# Substitutions in an antibody against 5-carboxymethyl-2-hydroxymuconate isomerase

Charged side chains and exposed backbone are well served by water, so a binder that covers them must replace the hydrogen bonds it takes away. That was the problem posed by this largely polar patch of helices and loops on 5-carboxymethyl-2-hydroxymuconate isomerase from Microbulbifer. All structures and outcomes here were computed, and none was checked by experiment.

Target sequence: MPHCVIHCPSVFIKEVDISALMTAVYHAAESSGLFKQGDIKVRIMPTEYYLVGHTSAVFAHLECSLLSGRTLEQRQNLSQLLTKAMCESLPGVETLSVEVREIVKSAYCNREALEVTDK

Starting antibody Fv: VH: QVQLQQSGPGLVKPSQTLSLTCGISGDSVSSINSAWNWLRQSPSRGLEWLGRTYFLRKWTNDYAVSMKSRITINPDTSRNQFSLQLNSVTPEDTAVYYCARARDFLGDGNHDGLDVWGRGTLVTVSS VL: QSVLTQPPSASGTPGQRVTISCSGSSSLIEDGEVNWYQQVPGKPPKLLIYYDNRRFSGVSDRFSGSKSGTSASLAISGLQSEDEADYYCEAYEVELSALVFGGGTKLTVL

Computed backbone of the complex, before any changes:
Amino acid sequence: MPHCVIHCPSVFIKEVDISALMTAVYHAAESSGLFKQGDIKVRIMPTEYYLVGHTSAVFAHLECSLLSGRTLEQRQNLSQLLTKAMCESLPGVETLSVEVREIVKSAYCNREALEVTDK
Amino acid sequence: QVQLQQSGPGLVKPSQTLSLTCGISGDSVSSINSAWNWLRQSPSRGLEWLGRTYFLRKWTNDYAVSMKSRITINPDTSRNQFSLQLNSVTPEDTAVYYCARARDFLGDGNHDGLDVWGRGTLVTVSS
Amino acid sequence: QSVLTQPPSASGTPGQRVTISCSGSSSLIEDGEVNWYQQVPGKPPKLLIYYDNRRFSGVSDRFSGSKSGTSASLAISGLQSEDEADYYCEAYEVELSALVFGGGTKLTVL
């Protein structure tokens, strides 16, 4: 954790430097100080069919999922850092948003958790 | 095997500073997977968390609100230990003091669950 | 000030199932995770259950944790004389970055 998923129109694959966008998001999350080095995951989810209002105007939405245990202030700072990076990478996209969401720890598992419980 | 070894005086006079040290073997005080806690226990207040220190990308200290004005917890990477200082003690600070490790069970930088404890040090505050 | 409330005592006879409750705010219990500790007289606490219902390594499967609403429970099945101890629940107060312990429950095995 965290998982940063960028939803955008599929045309962005050809028209936007996707590698630079993902890198900017990675560094924004890293600068928050909340995560271990190397734990930040960033990916693009291109969307073929969508509406913004009643039009096909472009959009970008970043969904950042992290485990519970961070304060509201920490999560708010993270959302602002991510939004700034998105805005700087996508200056022509007016419909742009970021959501930071918490995942319930008791329902979450990963490879590391299995190794700890087996010791 | 991780073990915690506590040391420090068992008698402290009122208004003085309580000072305890917790040595670590089998882990590192600077491990990103661990947080280093101090707690205390008395018949009147039960088990009470005092604070912690940990390193993730920088050293962080978190202290109980009730202790914030009097407490300092410091890591010592060269000796692989961490300390507790509690200023201006009163007889109400008489307790068994514990150091304990919290573990990052999910590998995500959250240190949860006190899985290793020191044996405890009785500290009596009396004139 | 965040509070976790436990009954001060509980009792059972060998072979019975007993439960120990822990109640608190929605932010501590419902929206958070509860850990449980056992303390045998003269020894430090020992982690039993973390994240509501996960047994720590080496803990007997007679111990189980559960949560419903703002109440968490530790259950001990097949009660044995060595289970006589104090039991503490603990939760994390996120906005204060602080651990909170319940007052403890003294379990007597009759």

Numbering runs sequentially along each chain, without an antibody scheme. Binder residues are labelled heavy or light, and all others belong to the target. Each variant was built on and compared with the reference, the best design up to that point, which was initially the starting Fv.

## Heavy D112→R + light S57→N

The modelled interaction weakened with these substitutions. Heavy D112 had formed a salt bridge with target K105, and light S57 had hydrogen-bonded to the K119 backbone. Arginine facing lysine would turn attraction into repulsion, a plausible cause, although the variant could not be placed reliably enough to show it.

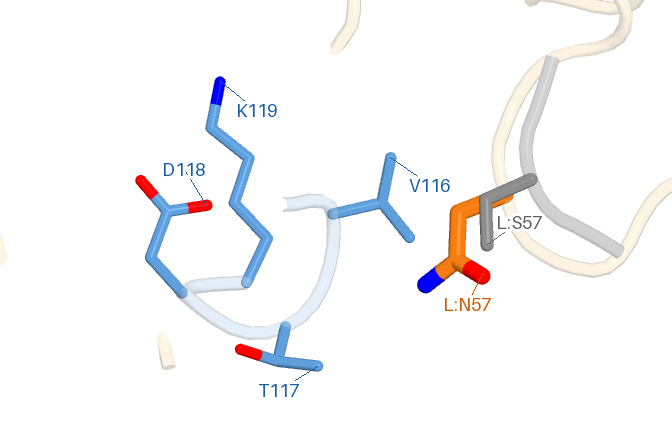
Light S57→N near target V116, T117, D118 and K119, with the old side chain gray, the new one orange and the target's residues blue. In every panel, a dashed line is a polar contact in that particular model; the text follows the consensus of the predictions, so the two can differ.

## Heavy L56→A + heavy D108→L + heavy N110→F

This variant also had a weaker modelled interaction, and its placement was uncertain. Heavy L56 had rested against target F35 and K36, which alanine would struggle to reach. Heavy D108 had touched L67 and bonded through backbone to R70, while heavy N110 had bonded to the S68 backbone. Hydrophobic replacements may have suited that polar loop poorly.

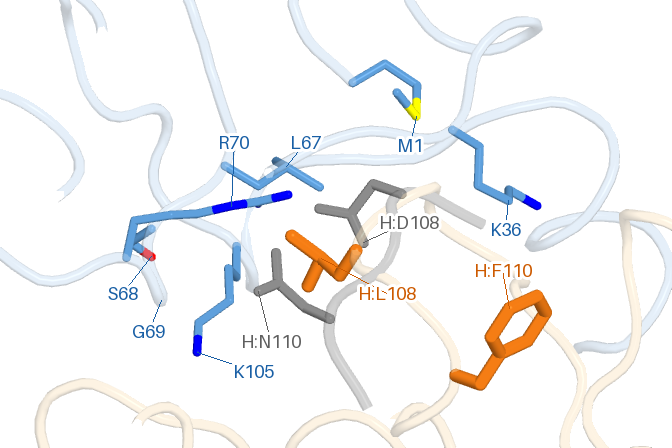
Heavy D108→L and heavy N110→F near target L67, S68, G69 and R70.

## Heavy R57→I + heavy F105→L

Here the predicted interaction lost strength. Heavy R57 had made a salt bridge with target E30, which isoleucine cannot do, and heavy F105 had covered V116 with a ring larger than leucine's side chain. Either loss could have mattered, and no dependable structure emerged to separate them.

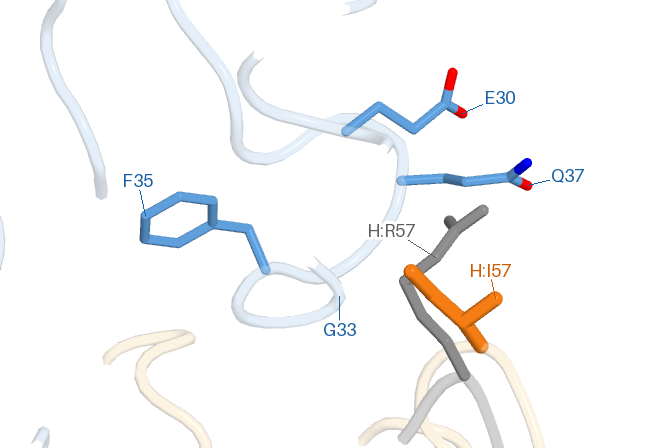
Heavy R57→I beside target E30, G33, F35 and Q37.

## Heavy D104→E + heavy F105→Y + heavy G107→S + light D52→S

These substitutions left the modelled interaction about level, so the reference stayed. Heavy E104 kept the salt bridge to target K36 but brought its charge near the similarly negative D39. Heavy Y105 still lay against V116. Heavy S107, like the glycine, only grazed the target. Light S52 gave up a faint contact with S106, while light E33 gained a hydrogen bond to it. Preserving charge and aromatic character apparently preserved the fit.

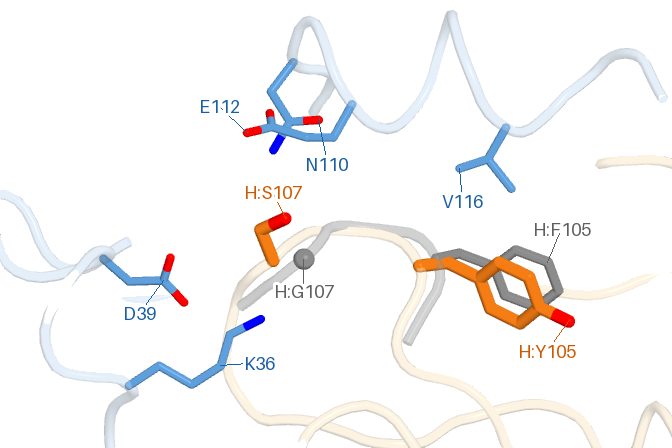
Heavy G107→S and heavy F105→Y near target K36, D39, N110, E112 and V116.

## Heavy L56→Y + heavy D108→L + light Y50→Q + light Y51→A

A weaker modelled interaction followed, with no trustworthy binding geometry. Alanine removed the light Y51 ring that had leaned on target K105, whereas light Y50, a framework residue, had merely brushed T117. Heavy L56 and D108 were both replaced again, so their contacts near K36 and R70 remained under suspicion.

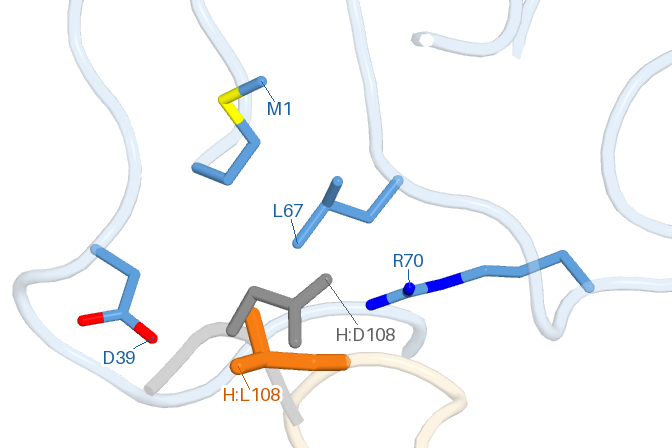
Heavy D108→L near target M1, D39, L67 and R70.

## Heavy D108→T + heavy G109→L + light R54→L + light V94→F

The modelled interaction became weaker, and the arrangement was unresolved. Leucine could not reproduce the hydrogen bonds from light R54 to the backbone of target S106 and Y108. Phenylalanine may have crowded G69 and R70, where light V94 had sat. Heavy D108 lost its charge, and replacing heavy G109, which had no stable contact, may have restricted the CDR-H3 loop.

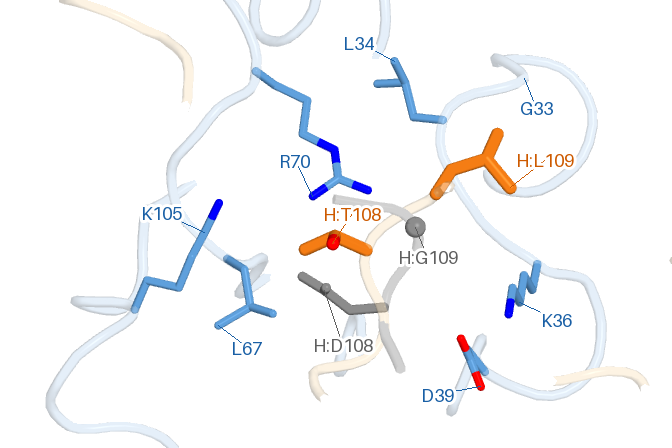
Heavy D108→T and heavy G109→L near target K36, D39, L67, R70 and K105.

## Heavy F105→R + light E95→W

This pair weakened the predicted interaction and left the docking ambiguous. Arginine put a charge where heavy F105 had met the nonpolar target V116. Tryptophan added a bulky ring where light E95 had fitted against T71 and bonded to the L72 backbone. Both seemed poor chemical matches.

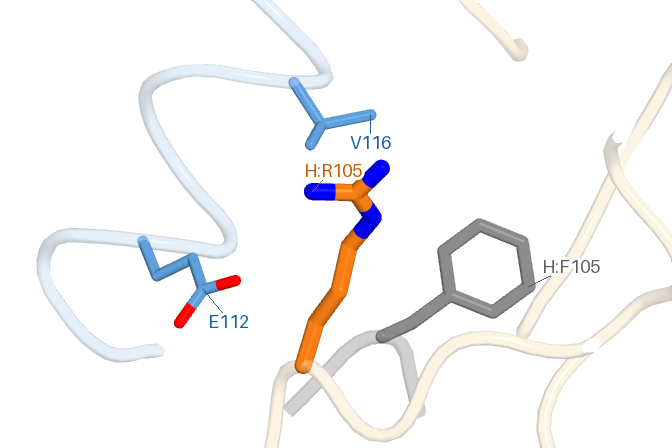
Heavy F105→R beside target E112 and V116.

## Heavy N33→D + heavy G107→N

The modelled interaction grew stronger, and this variant became the reference. At heavy 33, a hydrogen bond to target K36 became a salt bridge. Heavy N107 both lay against that lysine and hydrogen-bonded to it, where glycine had hardly made contact. Lysine's ammonium group can donate to several oxygens at once, which probably explained the pair's joint benefit.

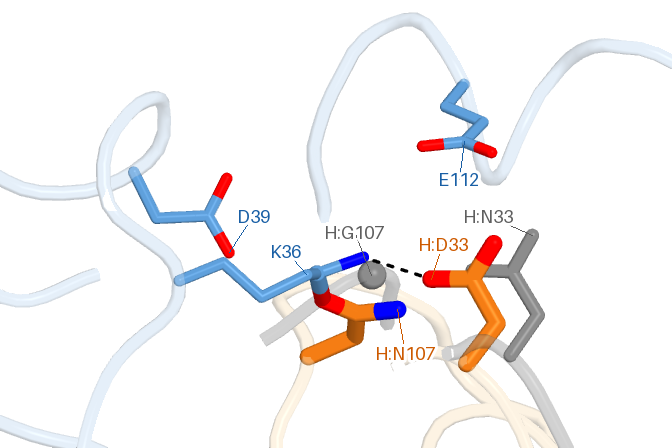
Heavy G107→N and heavy N33→D near target K36, D39 and E112.

## Heavy R103→Q + light E95→T

Against the new reference, the modelled interaction was weaker and the geometry doubtful. Heavy R103 had no regular target partner. Threonine at light 95 was shorter than glutamate and uncharged, and may have failed to maintain the contacts with target T71 and L72.

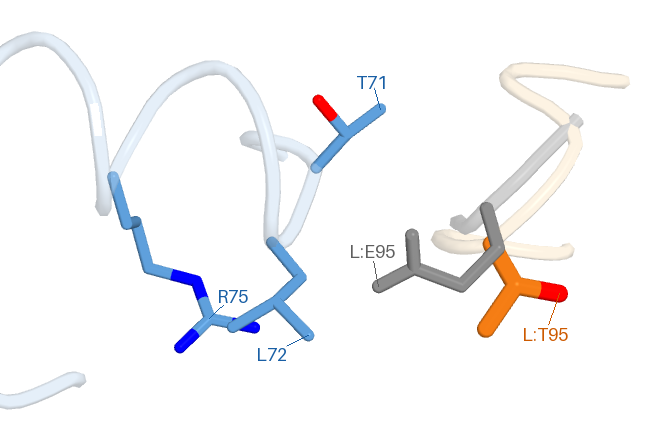
Light E95→T beside target T71, L72 and R75.

## Heavy R57→L + heavy N107→I + light Y51→S + light Y92→R

These substitutions made the modelled interaction far weaker, with no convincing placement. In the reference, heavy R57 bonded to the backbone of target E30 and touched G33, and heavy N107 bonded to K36. Leucine and isoleucine side chains cannot form such bonds. Light Y51 also lost the ring that met K105 and S106, and light Y92 the ring against G69, so the damage may have been cumulative.

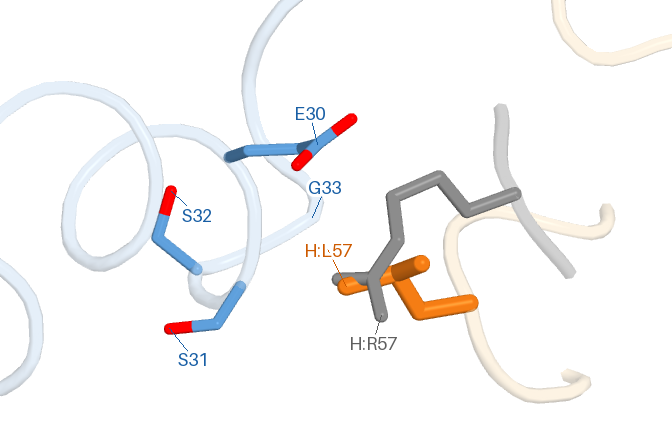
Heavy R57→L beside target E30, S31, S32 and G33.

## Heavy D33→T + light Y92→P + light S97→N

The predicted interaction weakened, again without a reliable structure. Threonine removed the charge that heavy D33 had offered target K36. Proline replaced the light Y92 contact with G69 and could have distorted CDR-L3. Light S97 had only skimmed T71, making it a less obvious suspect.

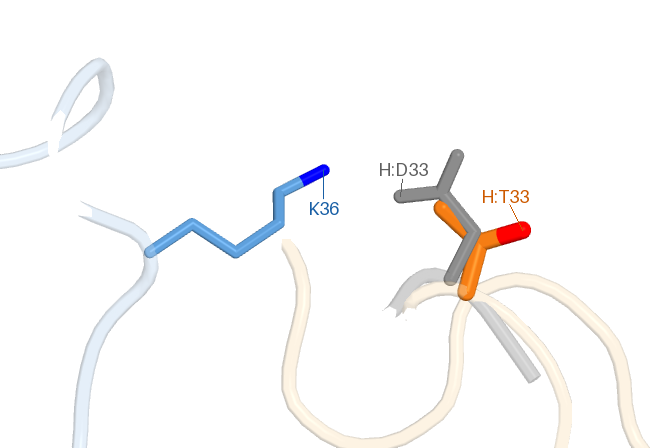
Heavy D33→T beside target K36.

## Heavy I32→T + heavy R57→Q

Together these gave a stronger modelled interaction and were carried forward. Heavy T32 lay against target K36, as isoleucine had. Heavy Q57 rested on E30, replacing arginine's backbone bond and its contact with G33. The contacts did not explain the gain, but they showed that heavy 57 could do without a positive charge.

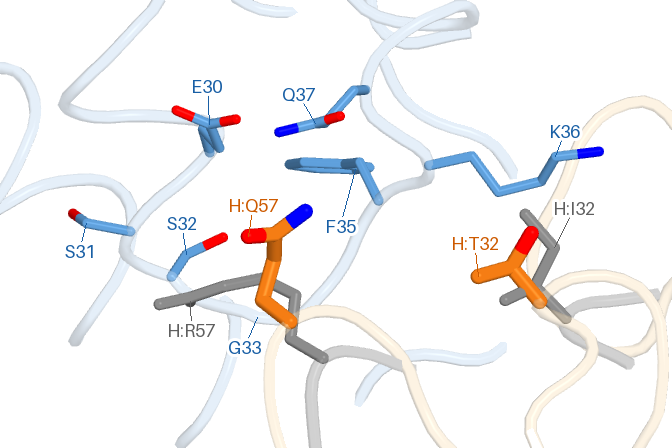
Heavy R57→Q and heavy I32→T near target E30, G33, F35 and K36.

## Heavy N110→Q + light Y92→L

This combination produced a weaker modelled interaction. Heavy N110 had by then been only grazing target E112 and A113, and glutamine found no lasting partner. Leucine lost the contact of light Y92 with G69. Heavy K58 newly touched G33 and light E95 gained a salt bridge to R75, apparently without compensating.

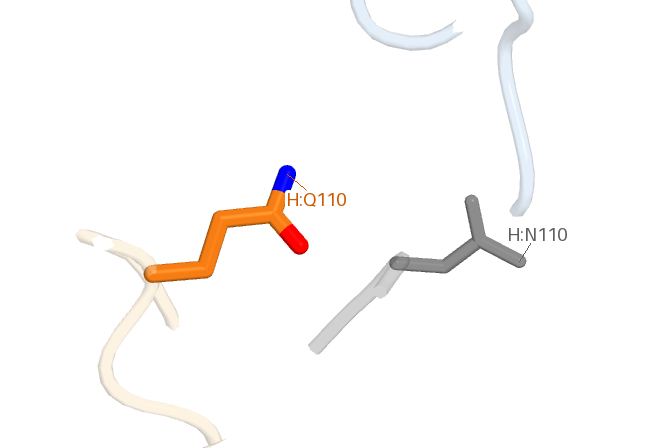
Heavy N110→Q, with the old binder laid onto the new pose and no target residue close enough to draw.

## Heavy T60→R + heavy N110→Q + light A98→S

With these substitutions the modelled interaction strengthened, giving a new reference. Heavy R60 reached the backbone of target G33, whereas threonine had made no steady contact. Heavy Q110 now bonded to the S68 backbone and lay along G69 and R70. Heavy Q57 traded its packing on E30 for backbone bonds to E30 and F35. Light 98 stayed clear of the target, and light Y92 eased away from G69.

Satisfying exposed backbone probably helped. The same glutamine at heavy 110 had just appeared in a weaker variant, so its value seemed to depend on context.

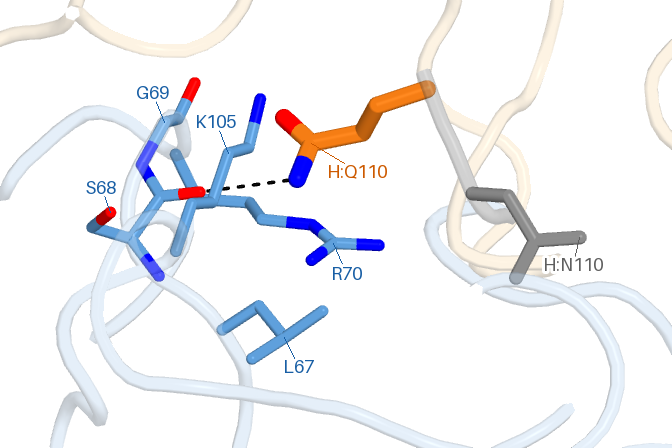
Heavy N110→Q near target S68, G69 and R70, with the old binder laid onto the new pose.

## Heavy D104→V + light D52→Y

The modelled interaction became much weaker. Valine abolished the salt bridge from heavy D104 to target K36, and heavy T32 also lost touch with that lysine. Light Y52 settled against S106, which aspartate had only brushed, and heavy R60 gained packing on G33. The lost charge pair was the likeliest cause, though it was not tested alone.

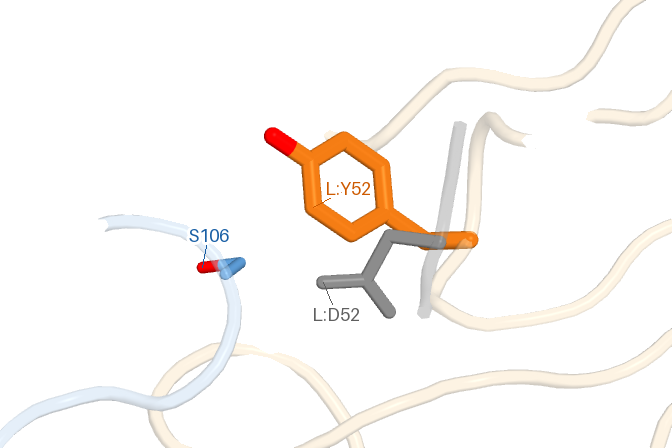
Light D52→Y beside target S106.

## Heavy D33→E + heavy D104→E

Lengthening both acids left the modelled interaction essentially unchanged, and the aspartates were kept. Heavy E104 held the salt bridge to target K36, again close to D39, while heavy E33 lost its bridge and scarcely reached the lysine. This suggested that the bridge from heavy 33 was the more dispensable.

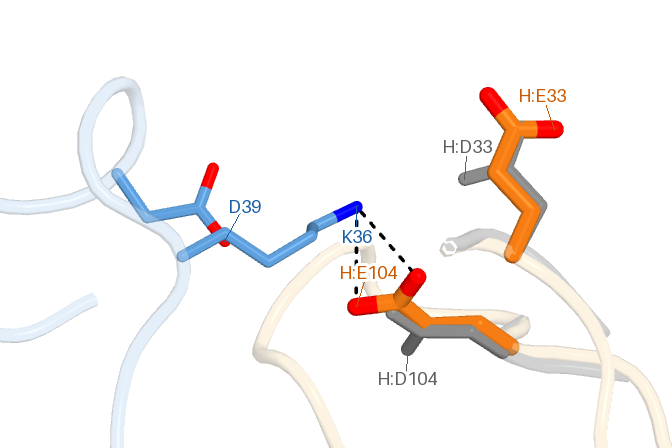
Heavy D104→E and heavy D33→E near target K36 and D39.

## Heavy R103→Y + heavy L114→A + light Y92→L + light L99→W

The modelled interaction was stronger, and this variant replaced the reference. Light L92 only grazed target G69, as the tyrosine by then did, and the other substituted positions had no steady contact before or after. Elsewhere, light E33 gained a hydrogen bond to S68 and light D52 closed onto S106, while heavy T32 left K36. The effect was presumably indirect, perhaps through loop shape or chain pairing.

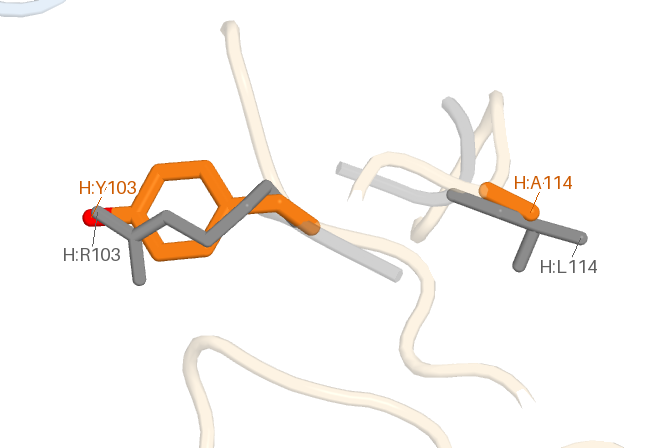
Heavy R103→Y and heavy L114→A, with no target residue close enough to draw.

## The resulting design and what the target favored

That last variant was the best overall, with a confidently modelled interface and a predicted interaction far stronger than at the start. It carried heavy I32→T + N33→D + R57→Q + T60→R + R103→Y + G107→N + N110→Q + L114→A, and light Y92→L + A98→S + L99→W.

Final Fv: VH: QVQLQQSGPGLVKPSQTLSLTCGISGDSVSSTDSAWNWLRQSPSRGLEWLGRTYFLQKWRNDYAVSMKSRITINPDTSRNQFSLQLNSVTPEDTAVYYCARAYDFLNDGQHDGADVWGRGTLVTVSS VL: QSVLTQPPSASGTPGQRVTISCSGSSSLIEDGEVNWYQQVPGKPPKLLIYYDNRRFSGVSDRFSGSKSGTSASLAISGLQSEDEADYYCEALEVELSSWVFGGGTKLTVL

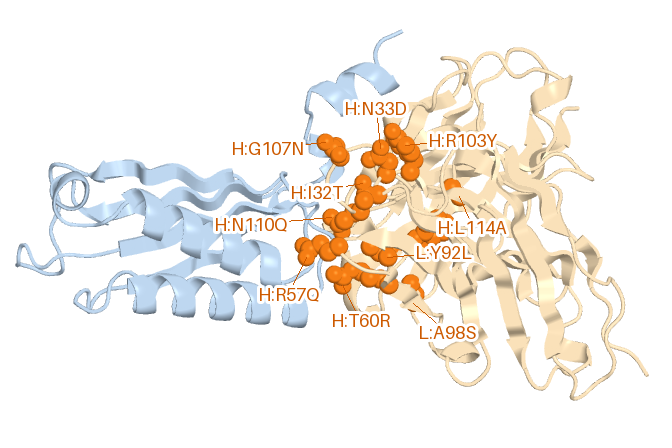
The final complex, with the target pale blue, the binder pale orange and side chains that differ from the start as orange spheres.

The predictions favored acids facing the target's positive charges. K36 was held by heavy D104 and D33 with help from heavy N107, K105 by heavy D112, and R70 by heavy D108. Glutamate was tolerated at heavy 104, despite nearby D39.

Exposed target backbone suited long polar side chains: heavy Q57 and R60 at E30, G33 and F35, heavy Q110 at S68, light R54 at K105, S106 and Y108, and light E95 at L72. Nonpolar contact came from heavy L56 beside L34 and K36, an aromatic at heavy 105 on V116, heavy L106 against L67 and Y108, light Y51 against K105, and a compact light V94 at G69.

The predictions argued against reversing the charge opposite K105, stripping those rings, or putting hydrophobic side chains at heavy 57, 104, 107 and 108. Because substitutions always came in groups, these preferences remained inferences about each position.